# Designing a minibinder against a flavodoxin-like protein

The target is a flavodoxin-like domain-containing protein from Methanomassiliicoccus sp.

Target sequence: MKGMVAYDSVNGNTRQVAEAIAEVLKDGGLDVEIFSVKDRAPAEVTGDVLFIGSPTRGGKMTKPTKVFVEGLNAEVWRGKEVIAFDTLGPLSKDAERRRKQLESIDVGKNAATTIRNAGEERGINFHPQLLHFAVVGMWGPLADDALDKAREVAREIMVGLRKP

Starting binder sequence: MRELAERVARRVLEILSEKYDREEVLDAFDPDLPGGEENLEELRELFAKVLFEEQGRGDLSEEEIEEFAERSAERFLRRLRAR

Predicted complex (target, then binder):
């Protein structure tokens, strides 16, 4: 089984998440390739499972990520497991503010949602769970528990891949 | 002080433009989005840093720099939103 982990990253935070996901897949016995969306032609990307990740910028994916998703070969990826993830800022400690922030995620102001939407317009079905990992401020770093959460979610998804 | 404020704002915009498109800048500092509060604080800190660099041997106290940075960040965002 071949696992692909595609990412875009500005400050290294999304790359770290992608690396943690790739490590879990490798430990689970997959043949894994991890790459920046800037370094691989999307039409040539093949495999059995694909993770696509971007930092959230202005409530959406980065432009290089958009180009990559829009160039994927839909015949290759239709019917295969494709998972979107992003990095985004932390939730507020203030309950009212936190509620508004959670609503923003639900209405799609994040990179993972925009990745899924662009891929679905091309006929690619995405895993129903969108993955969000927290960064601290504009420059990073990742929140203290972000990589542990990424590893746990990747293990859960990998278990689902092996079920008949 | 108006000329200094203009130089500082121009430099801050240049710095932000390396990482964000204009529309992304507006959303980055929205406190109703995850991280928006932290990004606003970082914007104020960026204005303070750039002001300190641009004034050279200026007489502004730390408090005056912070007040300038806060007002400048507010005006910066208002002007961007008005376009």
């Amino acid at each position: 089984m071949k696992g692909m982990v595609a990412y875009d990253s500005v400050n290294g935070n999304t790359r770290q998440v992608a690396e943690a996901i790739a490590e879990v897949l490798k430990d689970g016995g997959l043949d894994v390739e991890i790459f920046s969306v800037k370094d691989r032609a999307p039409a040539e990307v093949t495999g059995d499972v694909l993770f696509i990740g971007s930092p959230t910028r202005g409530g959406k994916m980065t432009k290089p990520t958009k180009v990559f998703v829009e160039g994927l070969n839909a015949e290759v990826w239709r019917g295969k497991e494709v998972i979107a993830f992003d990095t985004l800022g932390p939730l507020s400690k203030d309950a009212e503010r936190r509620r508004k922030q959670l609503e923003s995620i639900d209405v799609g102001k994040n990179a993972a949602t925009t990745i899924r939407n662009a891929g679905e317009e091309r006929g690619i079905n995405f895993h129903p769970q969108l993955l969000h990992f927290a960064v601290v401020g504009m420059w990073g770093p990742l929140a203290d528990d972000a990589l542990d959460k990424a590893r746990e979610v990747a293990r859960e998804i990998m278990v689902g891949l092996r079920k008949p | 002080m108006r000329e200094l404020a203009e130089r500082v704002a121009r430099r801050v915009l240049e710095i932000l433009s390396e990482k964000y498109d204009r529309e992304e800048v507006l959303d980055a500092f929205d406190p109703d989005l995850p991280g928006g509060e932290e990004n606003l604080e970082e914007l104020r800190e960026l204005f303070a840093k750039v002001l300190f660099e641009e004034q050279g041997r200026g007489d502004l106290s730390e408090e005056e720099i912070e007040e300038f940075a806060e007002r400048s960040a507010e005006r910066f965002l208002r002007r961007l939103r008005a376009r």

All structures and binding effects described here are computed predictions, and none has been measured.

1. The first round tries L33P+E42S on the starting binder, our initial template. L33 lies in a loop, touching the target's K109 and making a backbone hydrogen bond to its Q101. E42, in helix 3, rests against the target's G137 and M138 and hydrogen-bonds to the M138 backbone. The variant is expected to be a weaker binder and is dropped. It cannot be placed reliably on the target. Proline removes a backbone NH and constrains the loop, which makes it a suspect, but this round cannot separate the swaps.

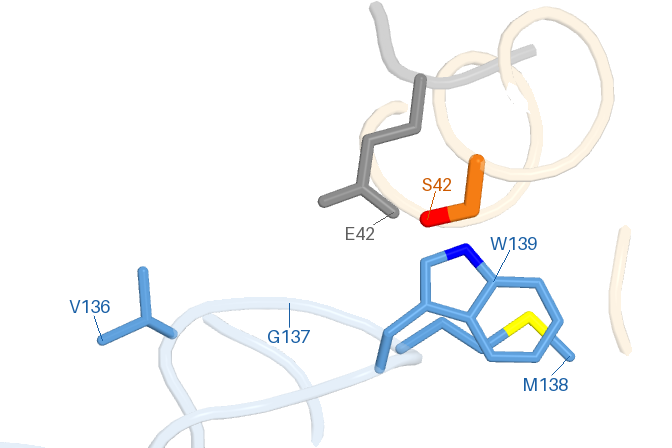
E42S beside the target's V136 to W139, with the old side chain in gray, the new one in orange and target residues in blue. In every panel, a dashed line is a polar contact in that particular model; the text follows the consensus of the predictions, so the two can differ.

2. Next comes D27Y+E42Q. D27, in helix 2, touches the target's G58, and E42 sits against its G137 and M138. The pair is predicted to be advantageous and enters the template. Y27 covers the target's G58 and G59, while Q42 keeps the hydrogen bond to M138 and touches G137 and W139. The binder's Y20 also gains a hydrogen bond to the target's N11, and L46 reaches its W139, though D21 loses a salt bridge to its K63. An aromatic ring suits exposed glycine backbone, and a neutral amide is cheaper to bury than a carboxylate, so either swap could be responsible.

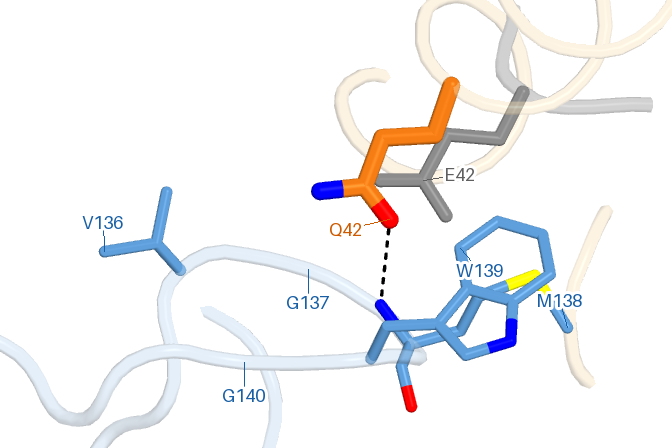
E42Q with the target's V136 to G140.

3. In L33F+R83Q, the loop leucine has a backbone hydrogen bond to the target's Q101, and the C-terminal arginine has no lasting target contact. This design is expected to be a stronger binder, so both swaps are kept. F33 retains the hydrogen bond and lays its side chain against the target's S104 and K109, while Q83 stays clear of the interface. Elsewhere, the binder's E23 forms a salt bridge with the target's K60, and a few other contacts shift. The larger ring is the likelier contributor, although it is not tested alone.

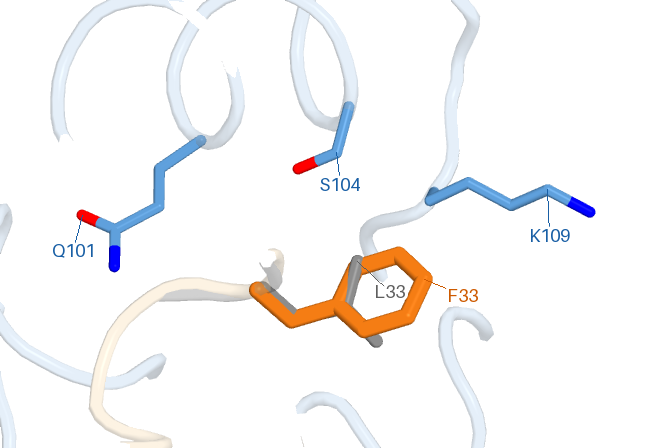
L33F among the target's Q101, S104 and K109.

4. E23A replaces the helix 2 glutamate that pairs with the target's K60. The prediction is that this is damaging, and E23 stays. Alanine merely grazes the target's G58. Removing a negative charge near K60 may account for the cost, though that need not mean the salt bridge itself is essential.

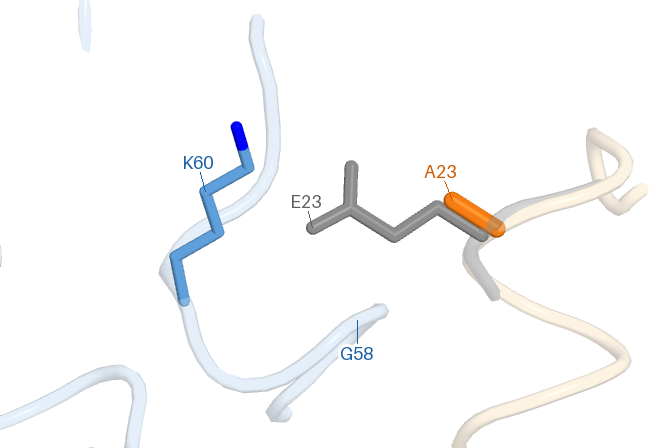
E23A near the target's G58 and K60.

5. E37K reverses the charge of a helix 3 residue that hydrogen-bonds to the target's S92 and forms a salt bridge with its R97. A weaker binder is expected, and the template is unchanged. K37 finds no stable partner, and the binder's K19 and E24 lose polar links to the target's R57, despite some new contacts elsewhere. A positive charge beside the target's R97 is probably unfavorable.

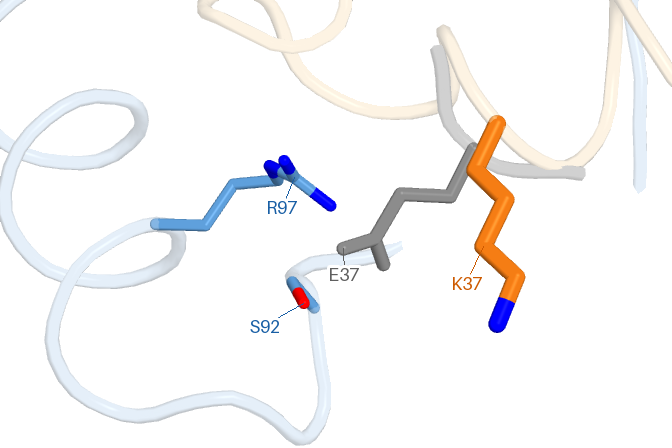
E37K with the target's S92 and R97.

6. Y20I changes a loop tyrosine that lies against the target's R57 and M138 and hydrogen-bonds to its N11 and the M138 backbone. The swap is predicted to be damaging and is discarded. Isoleucine holds none of these contacts, and the binder's K19 loses its backbone hydrogen bond to R57. The site seems to need the reach of the ring and its polar hydroxyl, neither of which isoleucine offers.

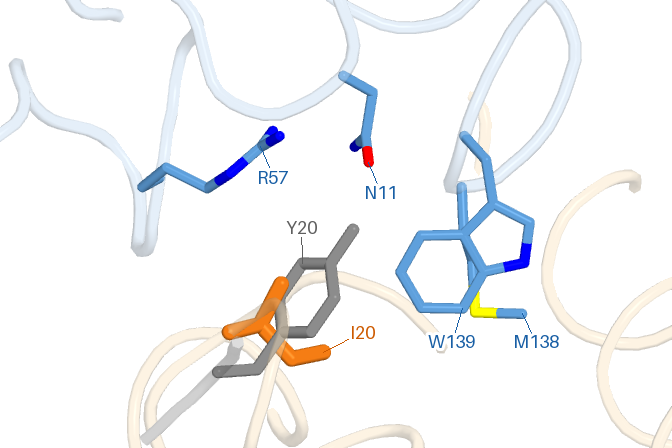
Y20I among the target's N11, R57, M138 and W139.

7. E23D+E37A returns to the glutamates that engage the target's K60 and its S92 and R97, respectively. Together the swaps are predicted to be tolerated, without a gain that would displace the template. D23 only brushes the target's G58, and A37 has no persistent contact. Both salt bridges thus look dispensable. Since aspartate keeps the charge at 23 and alanine adds no positive charge at 37, rounds 4 and 5 may reflect local electrostatics more than particular bonds.

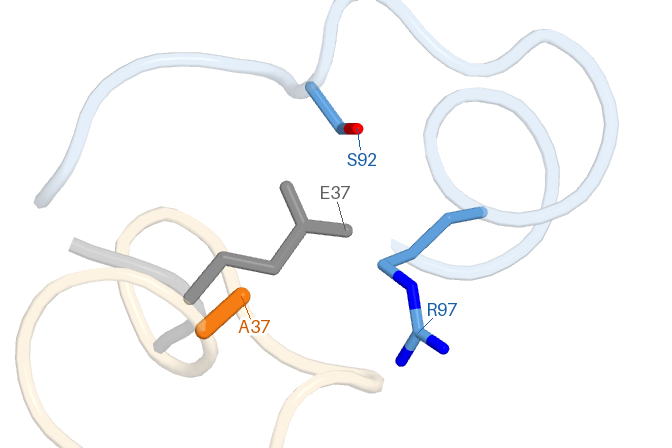
E37A beside the target's S92 and R97.

8. Now we try K19Q+Q42S. K19, in helix 1, hydrogen-bonds to the target's N11 and, through its backbone, to R57. Q42 touches the target's G137 and W139 and hydrogen-bonds to the M138 backbone. The result is expected to be a stronger binder and becomes the template. Q19 preserves the hydrogen bonds and adds contact with the target's V10, while S42 keeps its hydrogen bond and nestles against M138 and W139. The binder's E38 settles onto the target's P90 and V136, and the salt bridge from E23 disappears. Losing a positive charge near R57 could help, as could a closer fit at 42. Serine's success here also points toward proline as the problem in round 1, albeit on a different template.

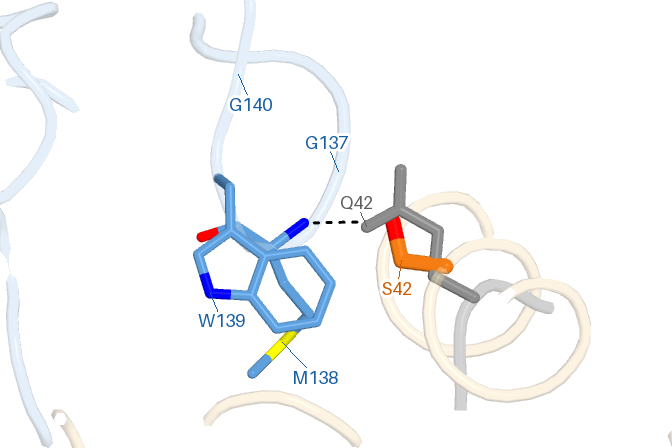
Q42S against the target's G137 to W139, with G140 nearby.

9. I65V trims a helix 4 residue that has no regular contact with the target. Predicted binding is essentially unchanged, and I65 is retained. Valine is equally uninvolved, as one would expect for a conservative swap away from the interface.

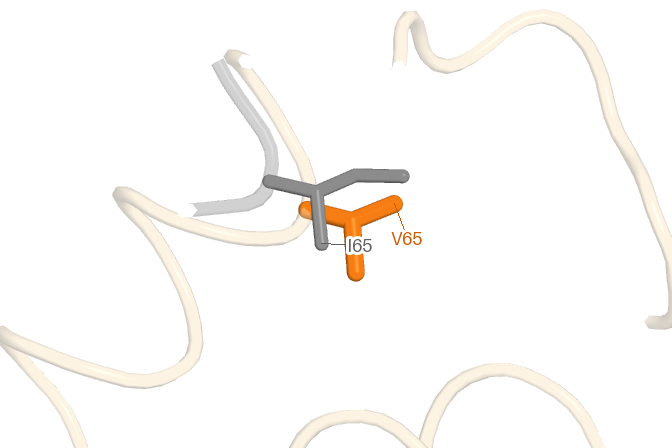
I65V, with no target residue close enough to be drawn.

10. L16R+N39W alters two residues that meet the target's M138. L16, in helix 1, also touches its W139, and N39, in helix 3, hydrogen-bonds to the M138 backbone. The combination is predicted to be severely damaging and is set aside. No dependable bound arrangement emerges. Arginine brings charge to a nonpolar patch, and tryptophan brings bulk where a small amide fitted, so either might disrupt the site.

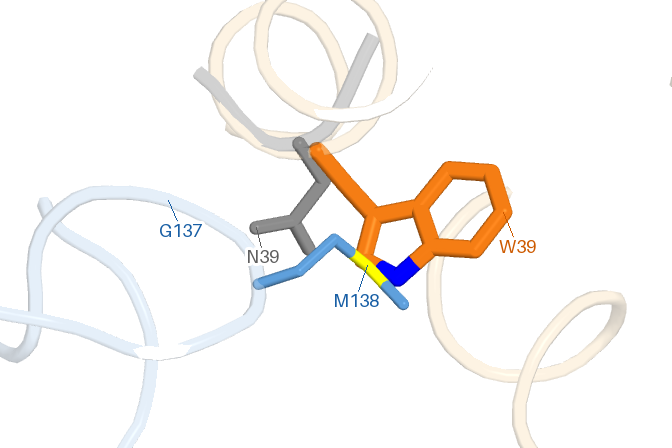
N39W laid onto the earlier design's pose, beside the target's G137 and M138.

11. The next round is F29Y+E38Q. F29, in helix 2, contacts the target's M138, and E38, in helix 3, lies against its P90 and V136. We expect a much weaker binder, so neither swap is adopted. Its position on the target is uncertain. The added hydroxyl might be hard to accommodate, or the charge at 38 might matter, but the contacts do not explain so large an effect from such modest changes.

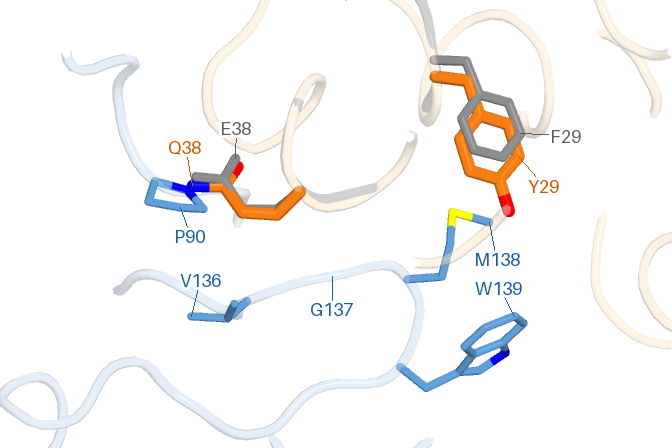
E38Q and F29Y laid onto the earlier design's pose, with the target's P90 and V136 to W139.

12. L16I+E37N changes the leucine against the target's M138 and W139, along with the glutamate that currently hydrogen-bonds to its S92. This is predicted to be tolerated, with no clear benefit, and the template stands. I16 keeps only the W139 contact, and N37 makes no lasting one. Position 16 apparently accepts another aliphatic side chain, and 37 again accepts a neutral one.

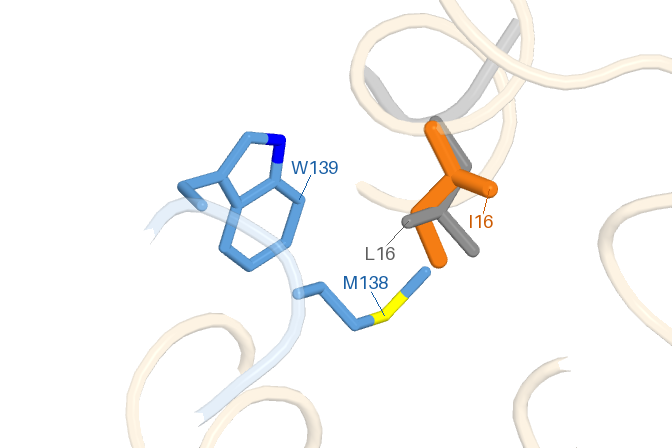
L16I next to the target's M138 and W139.

13. F29V exchanges the ring that touches the target's M138 for a small branched side chain. The swap is predicted to be advantageous and is carried forward. V29 has no sustained contact with the target, so the contacts do not explain the gain. Relief of crowding near M138 is possible, and would fit the poor result with the larger tyrosine in round 11, though that variant also carried E38Q.

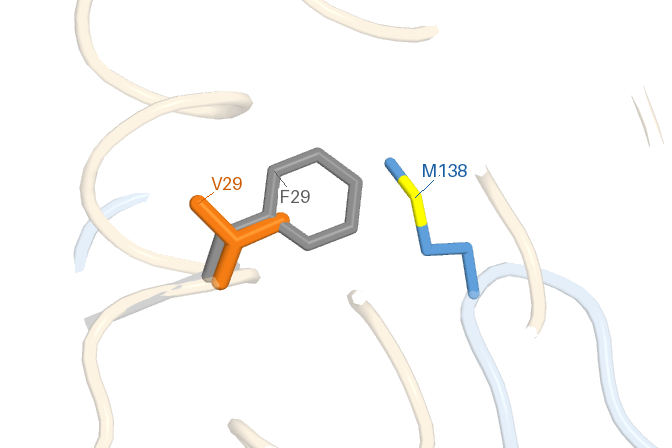
F29V near the target's M138.

14. N39E puts an acid in place of the asparagine that sits against the target's G137 and M138 and hydrogen-bonds to the M138 backbone. The variant is expected to be a far weaker binder, and N39 stays. It yields no trustworthy complex. Glutamate is longer, charged and unable to donate a side-chain hydrogen bond. A snug site suited to a small neutral amide would explain this result and fit round 10 as well.

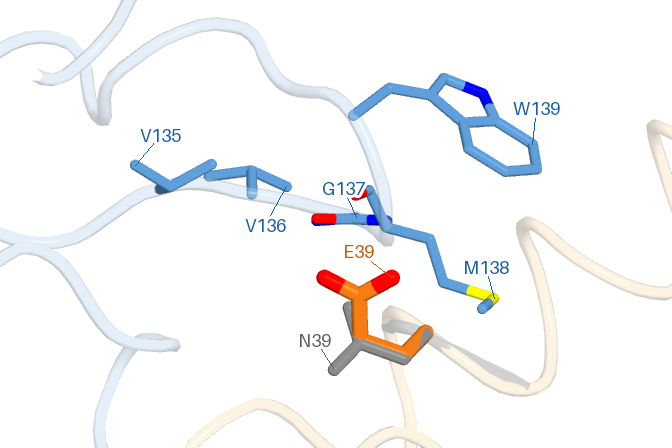
N39E laid onto the earlier design's pose, along the target's V135 to W139.

15. Q19Y replaces the glutamine that touches the target's V10, hydrogen-bonds to its N11 and makes a backbone hydrogen bond to its R57. The change is predicted to be highly damaging and is not kept. The binder no longer has a well-defined placement. Lysine and glutamine both fit here, which suggests that the site takes a slender, flexible polar side chain but not a rigid ring.

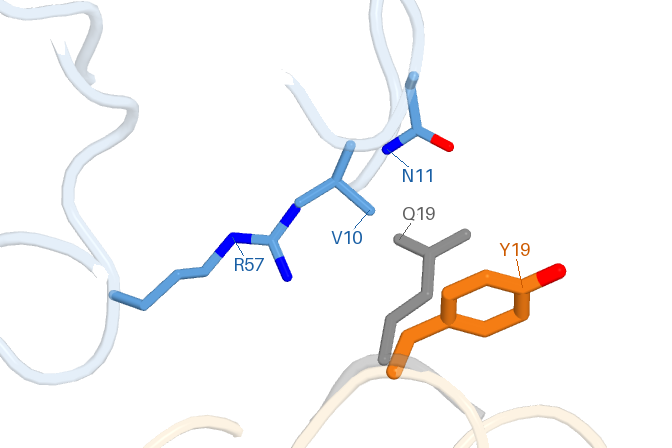
Q19Y laid onto the earlier design's pose, with the target's V10, N11 and R57.

The best design is the template from round 13, which carries K19Q+D27Y+F29V+L33F+E42S+R83Q relative to the start. It is expected to be a much stronger binder than the starting design, and its interface is modelled with confidence.

Final binder sequence: MRELAERVARRVLEILSEQYDREEVLYAVDPDFPGGEENLESLRELFAKVLFEEQGRGDLSEEEIEEFAERSAERFLRRLRAQ

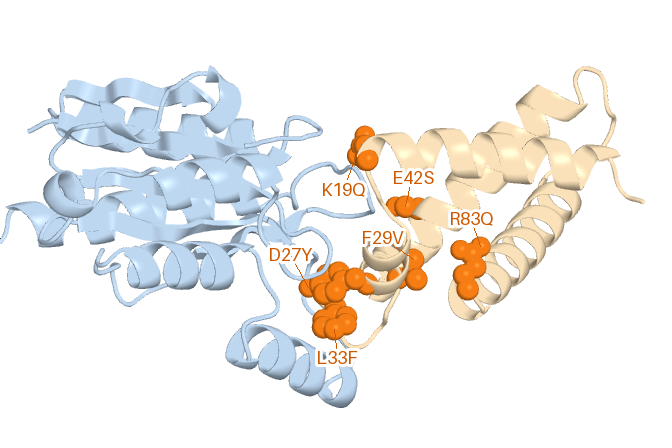
The final complex, with the target in pale blue, the binder in pale orange and side chains that differ from the start as orange spheres.

The predictions favor a binder that fits closely around the target's G137 to W139 loop. Small neutral polar residues, N39 and S42, hydrogen-bond to the M138 backbone, while aliphatic L16 and L46 cover W139. The binder's Y20 spans the target's R57 and M138, and a flexible amide at 19 engages its V10 and N11. Binder position 29 does better with valine than with phenylalanine.

Elsewhere the predictions favor designs with aromatic residues at binder positions 27, over the target's G58 and G59, and 33, against its S104 and K109, although each arrived with another swap. The binder's P31, P34 and G35 meet the target around P90 and Q101 but were never varied. The salt bridges from binder positions 23 and 37 appear optional, yet 23 is best left acidic and 37 acidic or neutral.

The swaps to avoid, on these predictions, are tyrosine at 19, isoleucine at 20, alanine at 23, lysine at 37 and glutamate at 39. Proline at 33, arginine at 16, tryptophan at 39, tyrosine at 29 and glutamine at 38 are also suspect, though each was tried only as part of a pair.